Tuning a helical minibinder against a DUF982 protein

The starting design was a 66-residue minibinder that laid two helices across a largely helical face of its target, a DUF982 domain-containing protein from Kaistia.

Target sequence: MNHKFAPVYLWNSDGKQFAVSDVLRVAKWLTELWPAEYRGTDRHIEAMEICLLELEGNATPDDVRALFVEAAFEADLLAVDLLA

Starting binder: MSLRELKAKKIFEGLAIVVDAYENGTKSERERVIKRVMDFLKALRKARSEEEIELLAEALKEAASQ

Co-folded model of the target and the binder:
């Protein structure tokens, strides 16, 4: 049961960087830590759905990573220097 | 709330249920919960009213707690 992928790095409001490298951690971010103004967007919905599909065995961890990155970029959480 | 927004909220709630089962449940409980949530999502995609969505969501919460 390998739900792991290459890390995605996120910023929190305190300026600390967090590495996310597994589907369960993605799911916790999408539910417990997601900014309210970006909840329910197409990106957020797609990321939540792909998590469930991967946990059911009908998608890969890399599928989750790709859609999580898109959602995190939209929500301004992605730790990418070029976004300044 | 639009039908799309209500469905999105229920997907969010379903994912939260799965996360809880993975953190706090046995392997058997996790497998049962993910199956229930995925069955719920299939029905949710077909739902055509807010009333139907709320009934599905209530049924999921009962099934996941067993």
């Amino acid at each position: 049961m390998n739900h792991k992928f290459a890390p995605v790095y996120l910023w929190n409001s305190d300026g600390k960087q967090f590495a996310v490298s597994d589907v369960l951690r993605v799911a916790k971010w999408l539910t417990e830590l997601w900014p309210a103004e970006y909840r329910g967007t197409d990106r957020h919905i797609e990321a939540m759905e792909i998590c469930l599909l991967e946990l059911e065995g009908n998608a890969t961890p890399d599928d989750v990573r790709a859609l999580f990155v898109e959602a995190a970029f939209e929500a301004d959480l992605l730790a990418v220097d070029l976004l300044a | 709330m639009s039908l799309r927004e209500l469905k999105a909220k229920k997907i969010f709630e379903g994912l939260a249920i799965v996360v809880d089962a993975y953190e706090n449940g046995t392997k058997s409980e996790r497998e049962r919960v993910i199956k229930r949530v995925m069955d719920f999502l299939k029905a949710l995609r077909k739902a055509r009213s807010e009333e139907e969505i709320e009934l599905l969501a209530e049924a999921l919460k009962e099934a996941a707690s067993q």

In the binder's first helix, Leu15 sat among target Ala27, Leu30, Thr31, Met48 and Leu52. The second helix covered target Leu52, Leu55 and Glu56. Around this mostly hydrophobic center, binder Arg4, Glu23 and Arg45 formed salt bridges with target Asp42, Lys28 and Glu49, respectively.

All structures and effects on binding described here were computed, not measured. Each mutant was built on the best binder up to that point, called the working design.

The first mutant had tyrosine in place of the central Leu15 and lysine in place of Glu23, the partner of target Lys28. Its predicted binding trailed that of the working design by far. No reliable bound arrangement emerged. Tyrosine may have crowded the center, and lysine may have repelled target Lys28.

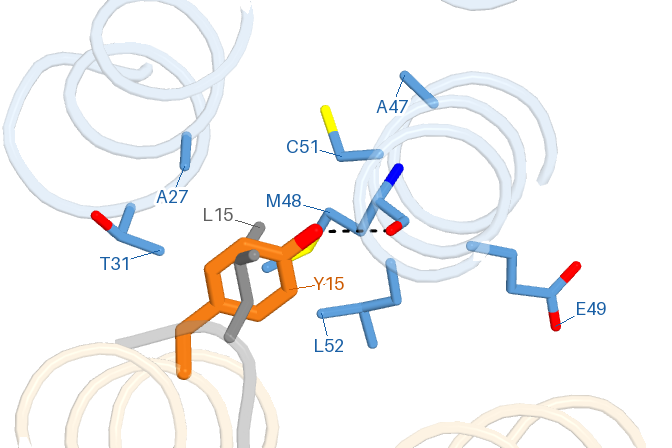
Tyrosine (orange) in place of Leu15 (gray), with target residues including Ala27, Met48 and Leu52 in blue. Dashes in these pictures mark polar contacts in a single prediction; the text counts only contacts that most of the models share.

Next came tyrosine in place of Ala16, which touched target Thr31, and glutamine in place of the salt-bridging Glu23. The pair compromised predicted affinity. Tyrosine reached target Thr31 and Glu32, but glutamine only grazed target Lys28. The added packing perhaps failed to repay the lost charge pairing.

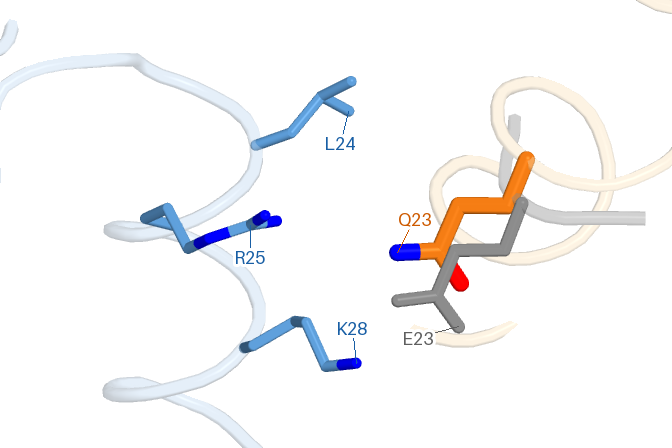
Glutamine in place of Glu23, with target Leu24, Arg25 and Lys28.

Serine in place of Ala8, which rested on target Ile45, was combined with histidine in place of the central Leu15. Given these, the binder was expected to bind far worse. Serine touched target Gly40, while histidine kept leucine's neighbors and hydrogen-bonded to the backbone of target Met48. Packing thinned elsewhere along the helix, suggesting that a polar ring fitted the center awkwardly.

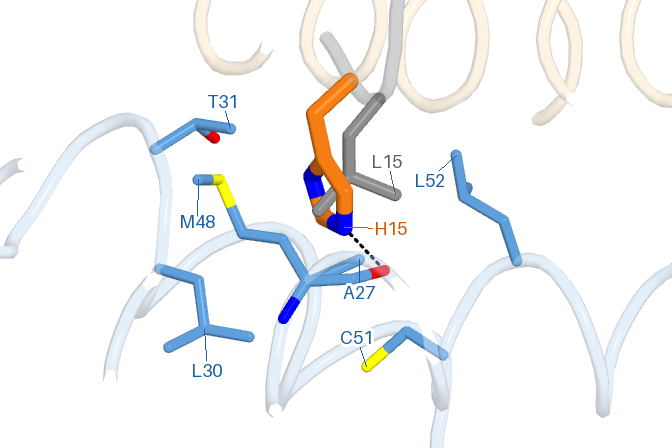
Histidine in place of Leu15, with target Ala27, Met48 and Leu52.

The second helix then received leucine in place of both Val37 and Met38, and lysine in place of Arg45. Valine had brushed target Leu52, methionine had covered target Leu52 and Glu56, and arginine had paired with target Glu49. The combination badly hurt modelled binding. Binder Leu37 settled against target Leu52, but binder Leu38 did not reach it, and lysine lost the salt bridge. Either loss could have mattered.

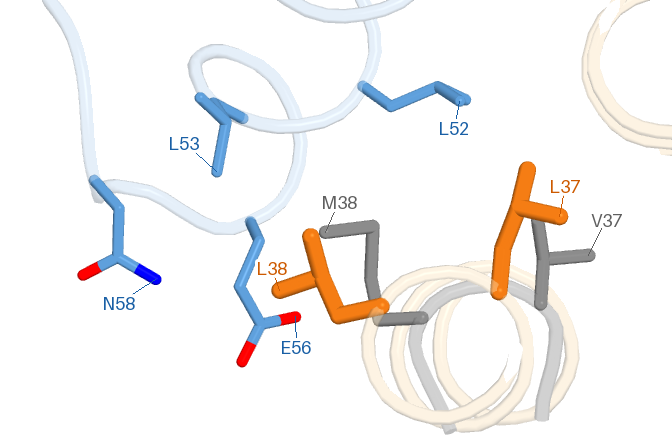
Leucines in place of Val37 and Met38, with target Leu52, Leu53 and Glu56.

Another mutant put arginine in place of Phe12, which lay against target Thr31, Arg39, His44 and Met48, and histidine in place of Arg45, the partner of target Glu49. Its predicted binding surpassed that of the working design, and both substitutions were kept. Arginine retained target Thr31 and Met48, though it sat near the like-charged target Arg39. Histidine hydrogen-bonded to target Glu49, and binder Leu15 exchanged target Leu30 for Cys51. The helix may have seated better, but the contacts offered no clear explanation.

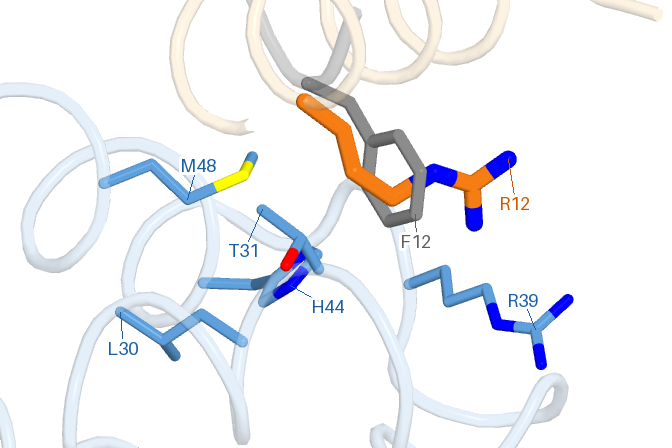
Arginine in place of Phe12, with target Thr31, Arg39 and Met48.

Tryptophan in place of Leu15, isoleucine in place of Ala16 and leucine in place of Glu23 altered the central contact and the partners of target Thr31 and Lys28. Together they severely compromised computed affinity. The binder could not be placed with confidence, plausibly because the center had no room for such bulk.

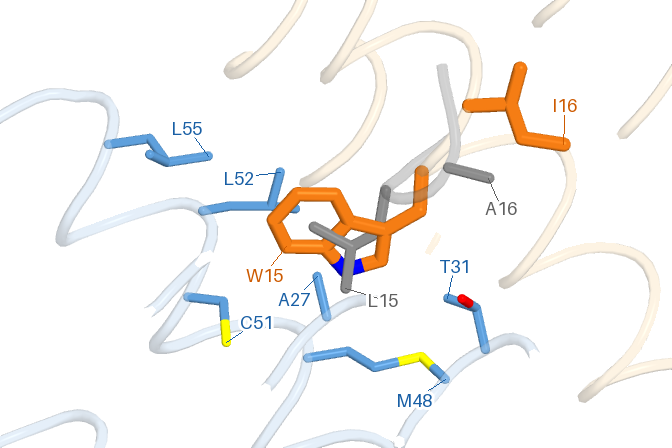
Tryptophan in place of Leu15 and isoleucine in place of Ala16, with target Thr31, Met48 and Leu52.

Tyrosine went in place of Arg12, which touched target Thr31 and Met48, along with valine in place of Glu23 and lysine in place of His45, the partners of target Lys28 and Glu49. This mutant was expected to bind much worse. Tyrosine preserved the local packing, but the salt bridge and hydrogen bond disappeared, which probably contributed.

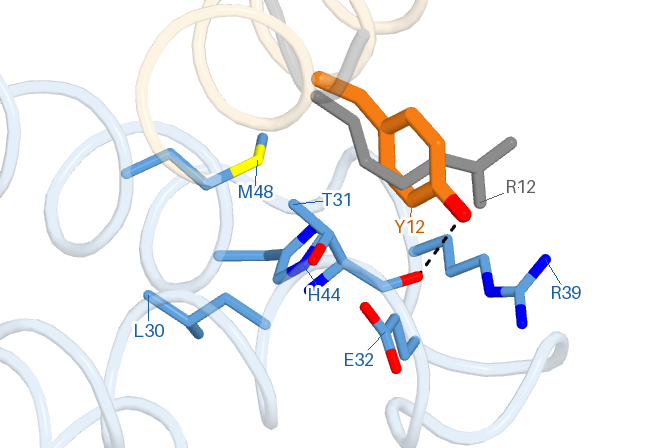
Tyrosine in place of Arg12, with target Thr31, Arg39 and Met48.

Lysine in place of Val19, which lay against target Leu24 and Lys28, was evaluated with tryptophan in place of the salt-bridging Glu23. The pair hurt predicted binding. Lysine found a salt bridge with target Glu32, and tryptophan leaned on target Leu24. These gains apparently did not make up for losing a compact hydrophobic residue and the original charge pair.

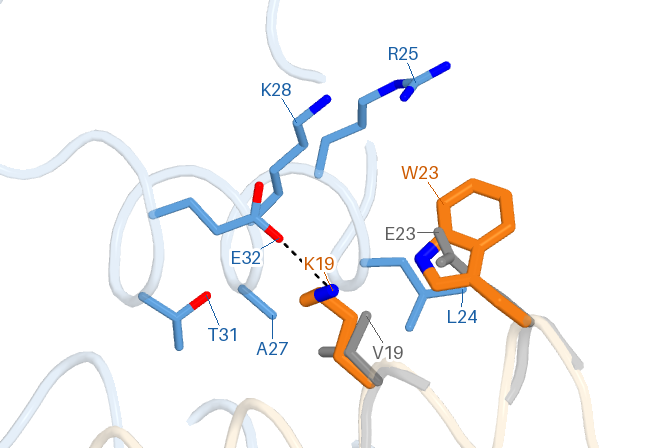
Lysine in place of Val19 and tryptophan in place of Glu23, with target Leu24, Lys28 and Glu32.

The next mutant had proline in place of Val18, a neighbor of target Leu52, and valine in place of Ile34, which touched target Leu55 and Glu56. Its modelled binding trailed that of the working design. Valine kept isoleucine's partners, while proline only skimmed target Leu52 and Leu55. Lacking a backbone amide hydrogen, proline may also have disturbed the helix.

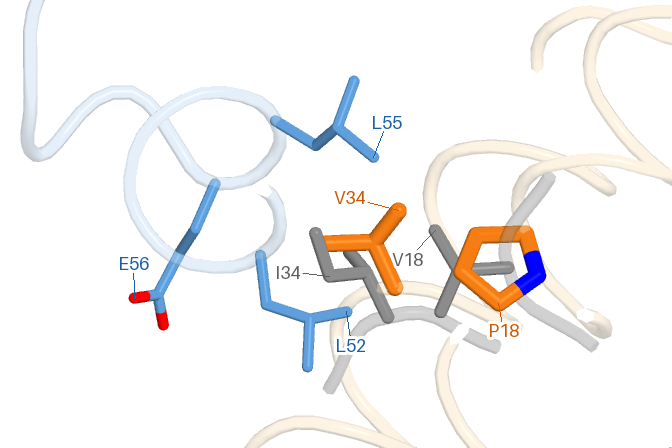
Proline in place of Val18 and valine in place of Ile34, with target Leu52, Leu55 and Glu56.

Aspartate in place of Glu23 shortened the partner of target Lys28, while tyrosine in place of Val37 enlarged a neighbor of target Leu52. These substitutions sharply reduced predicted affinity. Both interactions survived, so the contacts did not explain the drop.

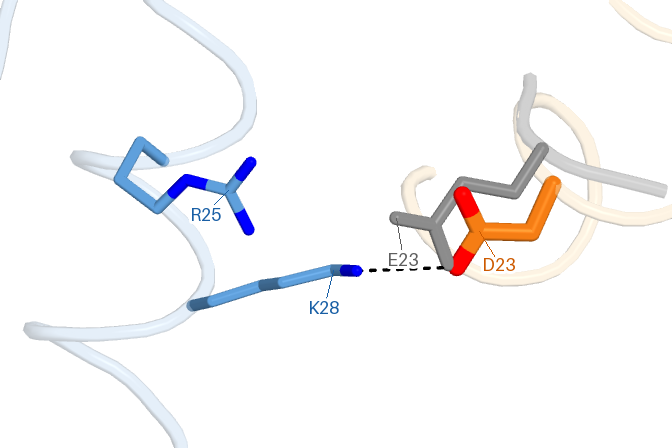
Aspartate in place of Glu23, with target Arg25 and Lys28.

Leucine in place of Arg4, the partner of target Asp42, came with valine in place of the central Leu15 and tyrosine in place of Leu41, then touching target Glu49. So changed, the binder was predicted to bind far worse. Leucine traded the salt bridge for packing against target Ile45. Tyrosine hydrogen-bonded to target Glu49, while binder His45 stopped doing so. Valine fell short of target Met48 and Cys51, possibly leaving the center underfilled.

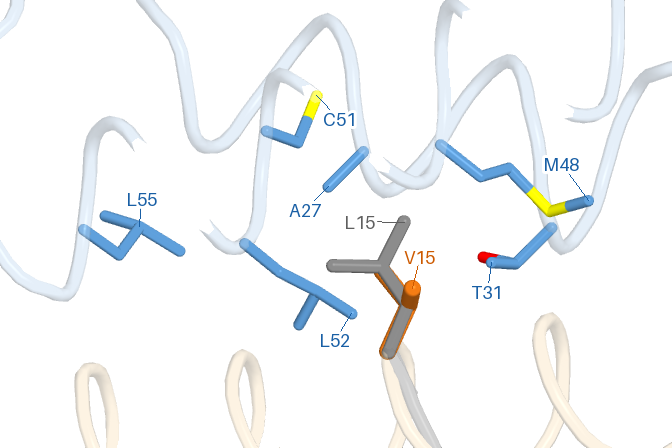
Valine in place of Leu15, with target Met48, Cys51 and Leu52.

Aspartate in place of Ala16, beside target Thr31, was tested with phenylalanine in place of Leu41, beside target Glu49. This greatly hurt computed binding. Aspartate lay near target Glu32, where repulsion was likely. Phenylalanine reached target Leu52 while binder Leu15 lost it, hinting that the ring disturbed the central packing.

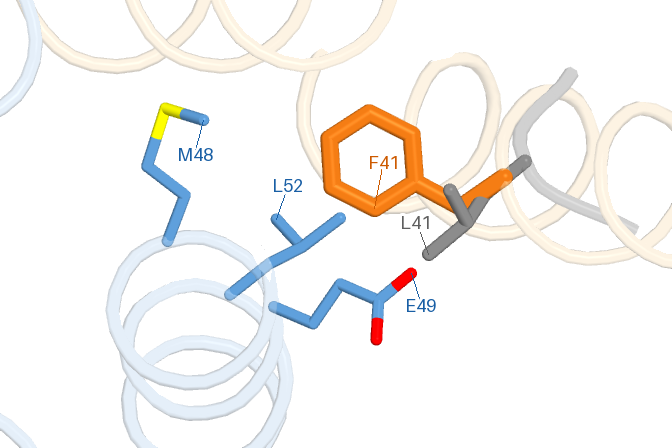
Phenylalanine in place of Leu41, with target Met48, Glu49 and Leu52.

Methionine in place of Ile11 and glutamine in place of Leu15 both changed neighbors of target Met48. Predicted binding fell far behind that of the working design. There was no trustworthy complex to inspect, though burying a polar amide in the hydrophobic center would probably be costly.

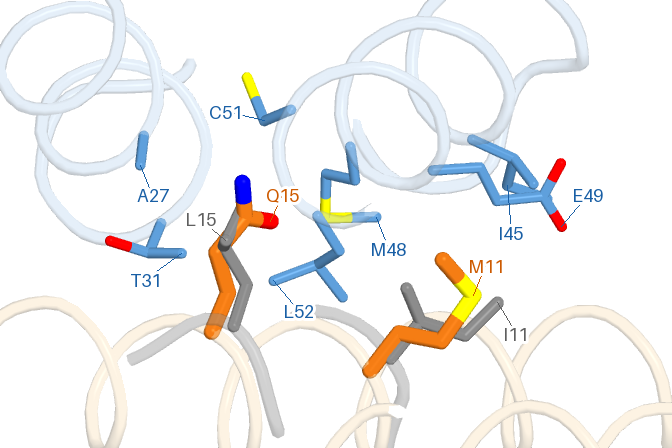
Methionine in place of Ile11 and glutamine in place of Leu15, with target Ile45, Met48 and Leu52.

Histidine in place of Arg4, which paired with target Asp42, was joined by valine in place of Ala21, which had no lasting target contact. The pair boosted predicted affinity and entered the working design. Histidine hydrogen-bonded to the backbone of target Gly40, while valine stayed off the interface. Binder Ile11 regained target Glu49, and binder Arg12 no longer sat close to target Arg39. Reduced repulsion may have helped, though neither substitution could be credited alone.

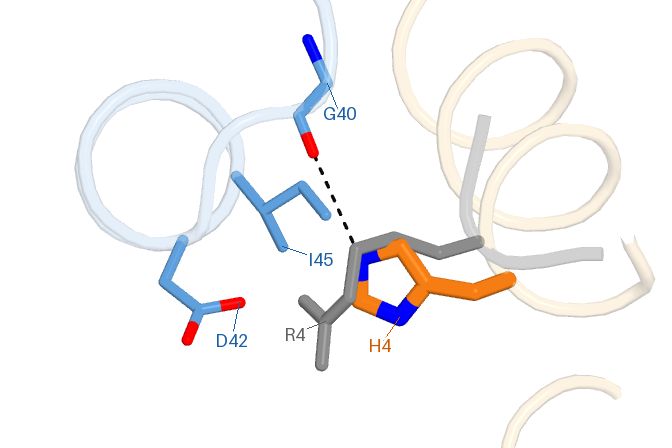
Histidine in place of Arg4, with target Gly40, Asp42 and Ile45.

Glycine went in place of Arg12, which covered target Thr31 and Met48, and tyrosine in place of Val37, which touched target Leu52. With these, the binder was expected to bind much worse. Glycine hardly reached arginine's partners, and tyrosine made no consistent contact. Lost packing and a floppier helix were plausible causes.

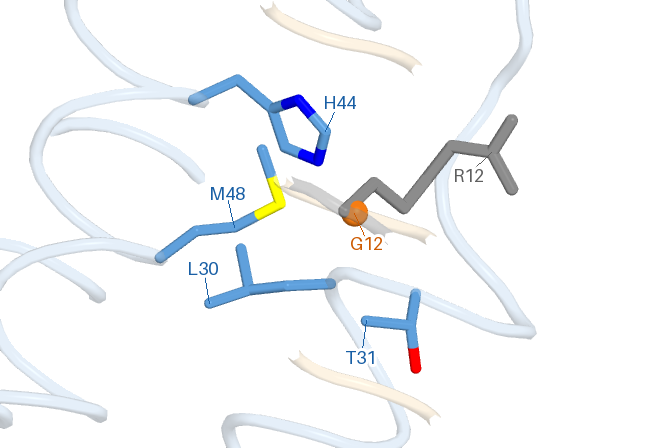
Glycine in place of Arg12, with target Thr31, His44 and Met48.

Phenylalanine in place of Tyr22 was evaluated with isoleucine in place of Leu41. Tyrosine had touched target Leu24 and Leu55, hydrogen-bonding to the latter's backbone, and leucine had rested on target Leu52. The pair neither helped nor hurt predicted binding appreciably and was not kept. Phenylalanine preserved the ring packing, suggesting that the hydrogen bond was dispensable, while isoleucine only brushed target Glu49 and Leu52.

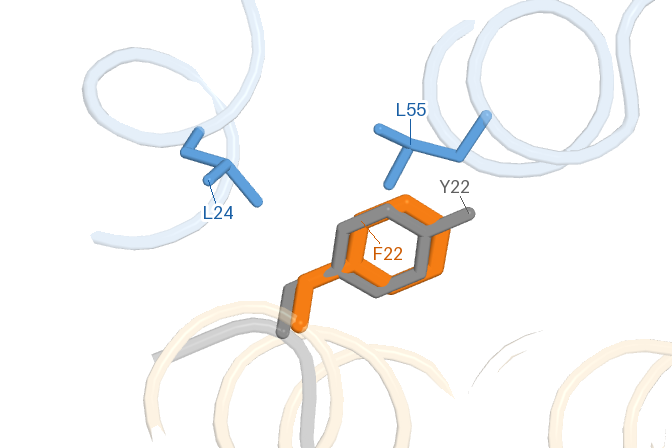
Phenylalanine in place of Tyr22, with target Leu24 and Leu55.

Another mutant carried threonine in place of Ala8, next to target Ile45, and isoleucine in place of Val19, next to target Ala27 and Lys28. Its modelled binding resembled that of the working design, which stayed unchanged. Threonine shifted to target Gly40, and some nearby packing was lost. Isoleucine kept valine's partners, so its similar chemistry was apparently tolerated.

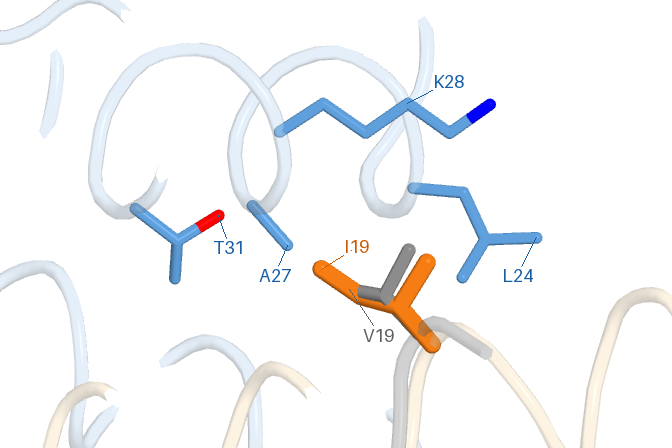
Isoleucine in place of Val19, with target Leu24, Ala27 and Lys28.

Phenylalanine in place of Tyr22 returned, now with alanine in place of Gly14 and lysine in place of the binder's loop residue Arg48. Only the tyrosine had steadily touched the target, at Leu24 and Leu55. The trio boosted predicted affinity and was kept. Phenylalanine again held the packing without the hydrogen bond, and the others stayed off the interface. No new contact explained the gain, though alanine may have steadied the first helix.

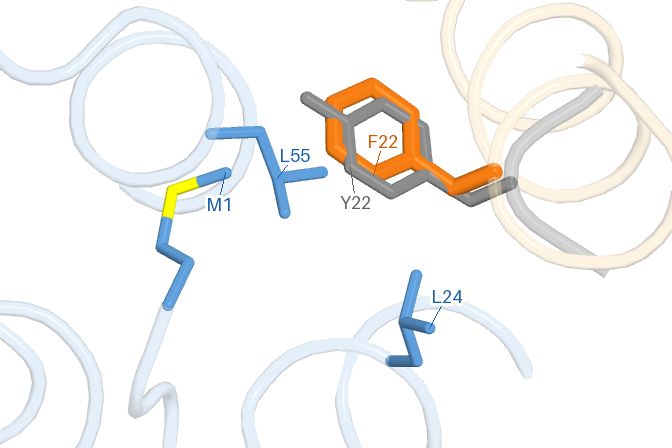
Phenylalanine in place of Tyr22, with target Met1, Leu24 and Leu55.

That mutant was the best overall, carrying His4, Arg12, Ala14, Val21, Phe22, His45 and Lys48. Its interface was modelled with confidence, and it was predicted to bind far better than the starting design.

Final binder: MSLHELKAKKIREALAIVVDVFENGTKSERERVIKRVMDFLKALHKAKSEEEIELLAEALKEAASQ

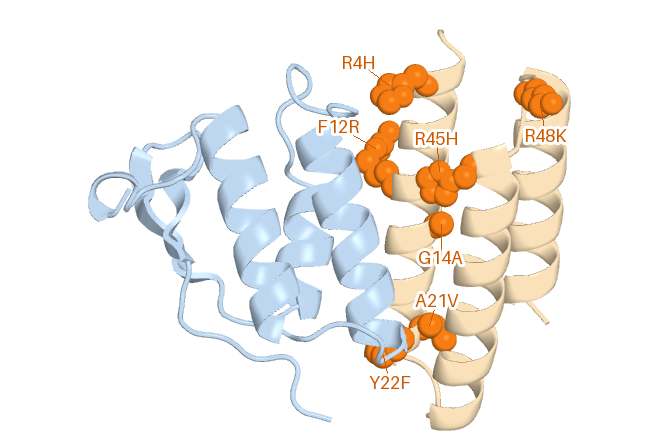
The final complex, with the target pale blue, the binder pale orange and side chains that differ from the start as orange spheres.

For this target, the predictions favored a closely fitted hydrophobic center, with binder Leu15 against target Ala27, Thr31, Met48, Cys51 and Leu52. Every mutant that made it larger, smaller or polar fared far worse, although each carried other substitutions too. Around it, they favored aliphatic side chains at binder positions 11, 18, 19, 34, 37 and 41, methionine at 38, a small residue at 16 and an aromatic ring at 22.

At the rim, the predictions favored binder Glu23 facing target Arg25 and Lys28, and a long side chain at binder position 12 across target Thr31 and Met48. Histidines at binder positions 4 and 45 supplied hydrogen bonds to the target's Gly40 backbone and to its Glu49. Since substitutions always came in groups, the warnings are tentative, but the predictions argued against replacing binder Leu15 or Glu23, putting bulk or negative charge at 16, placing aromatic rings at 37 or 41, and introducing proline or glycine into the first helix.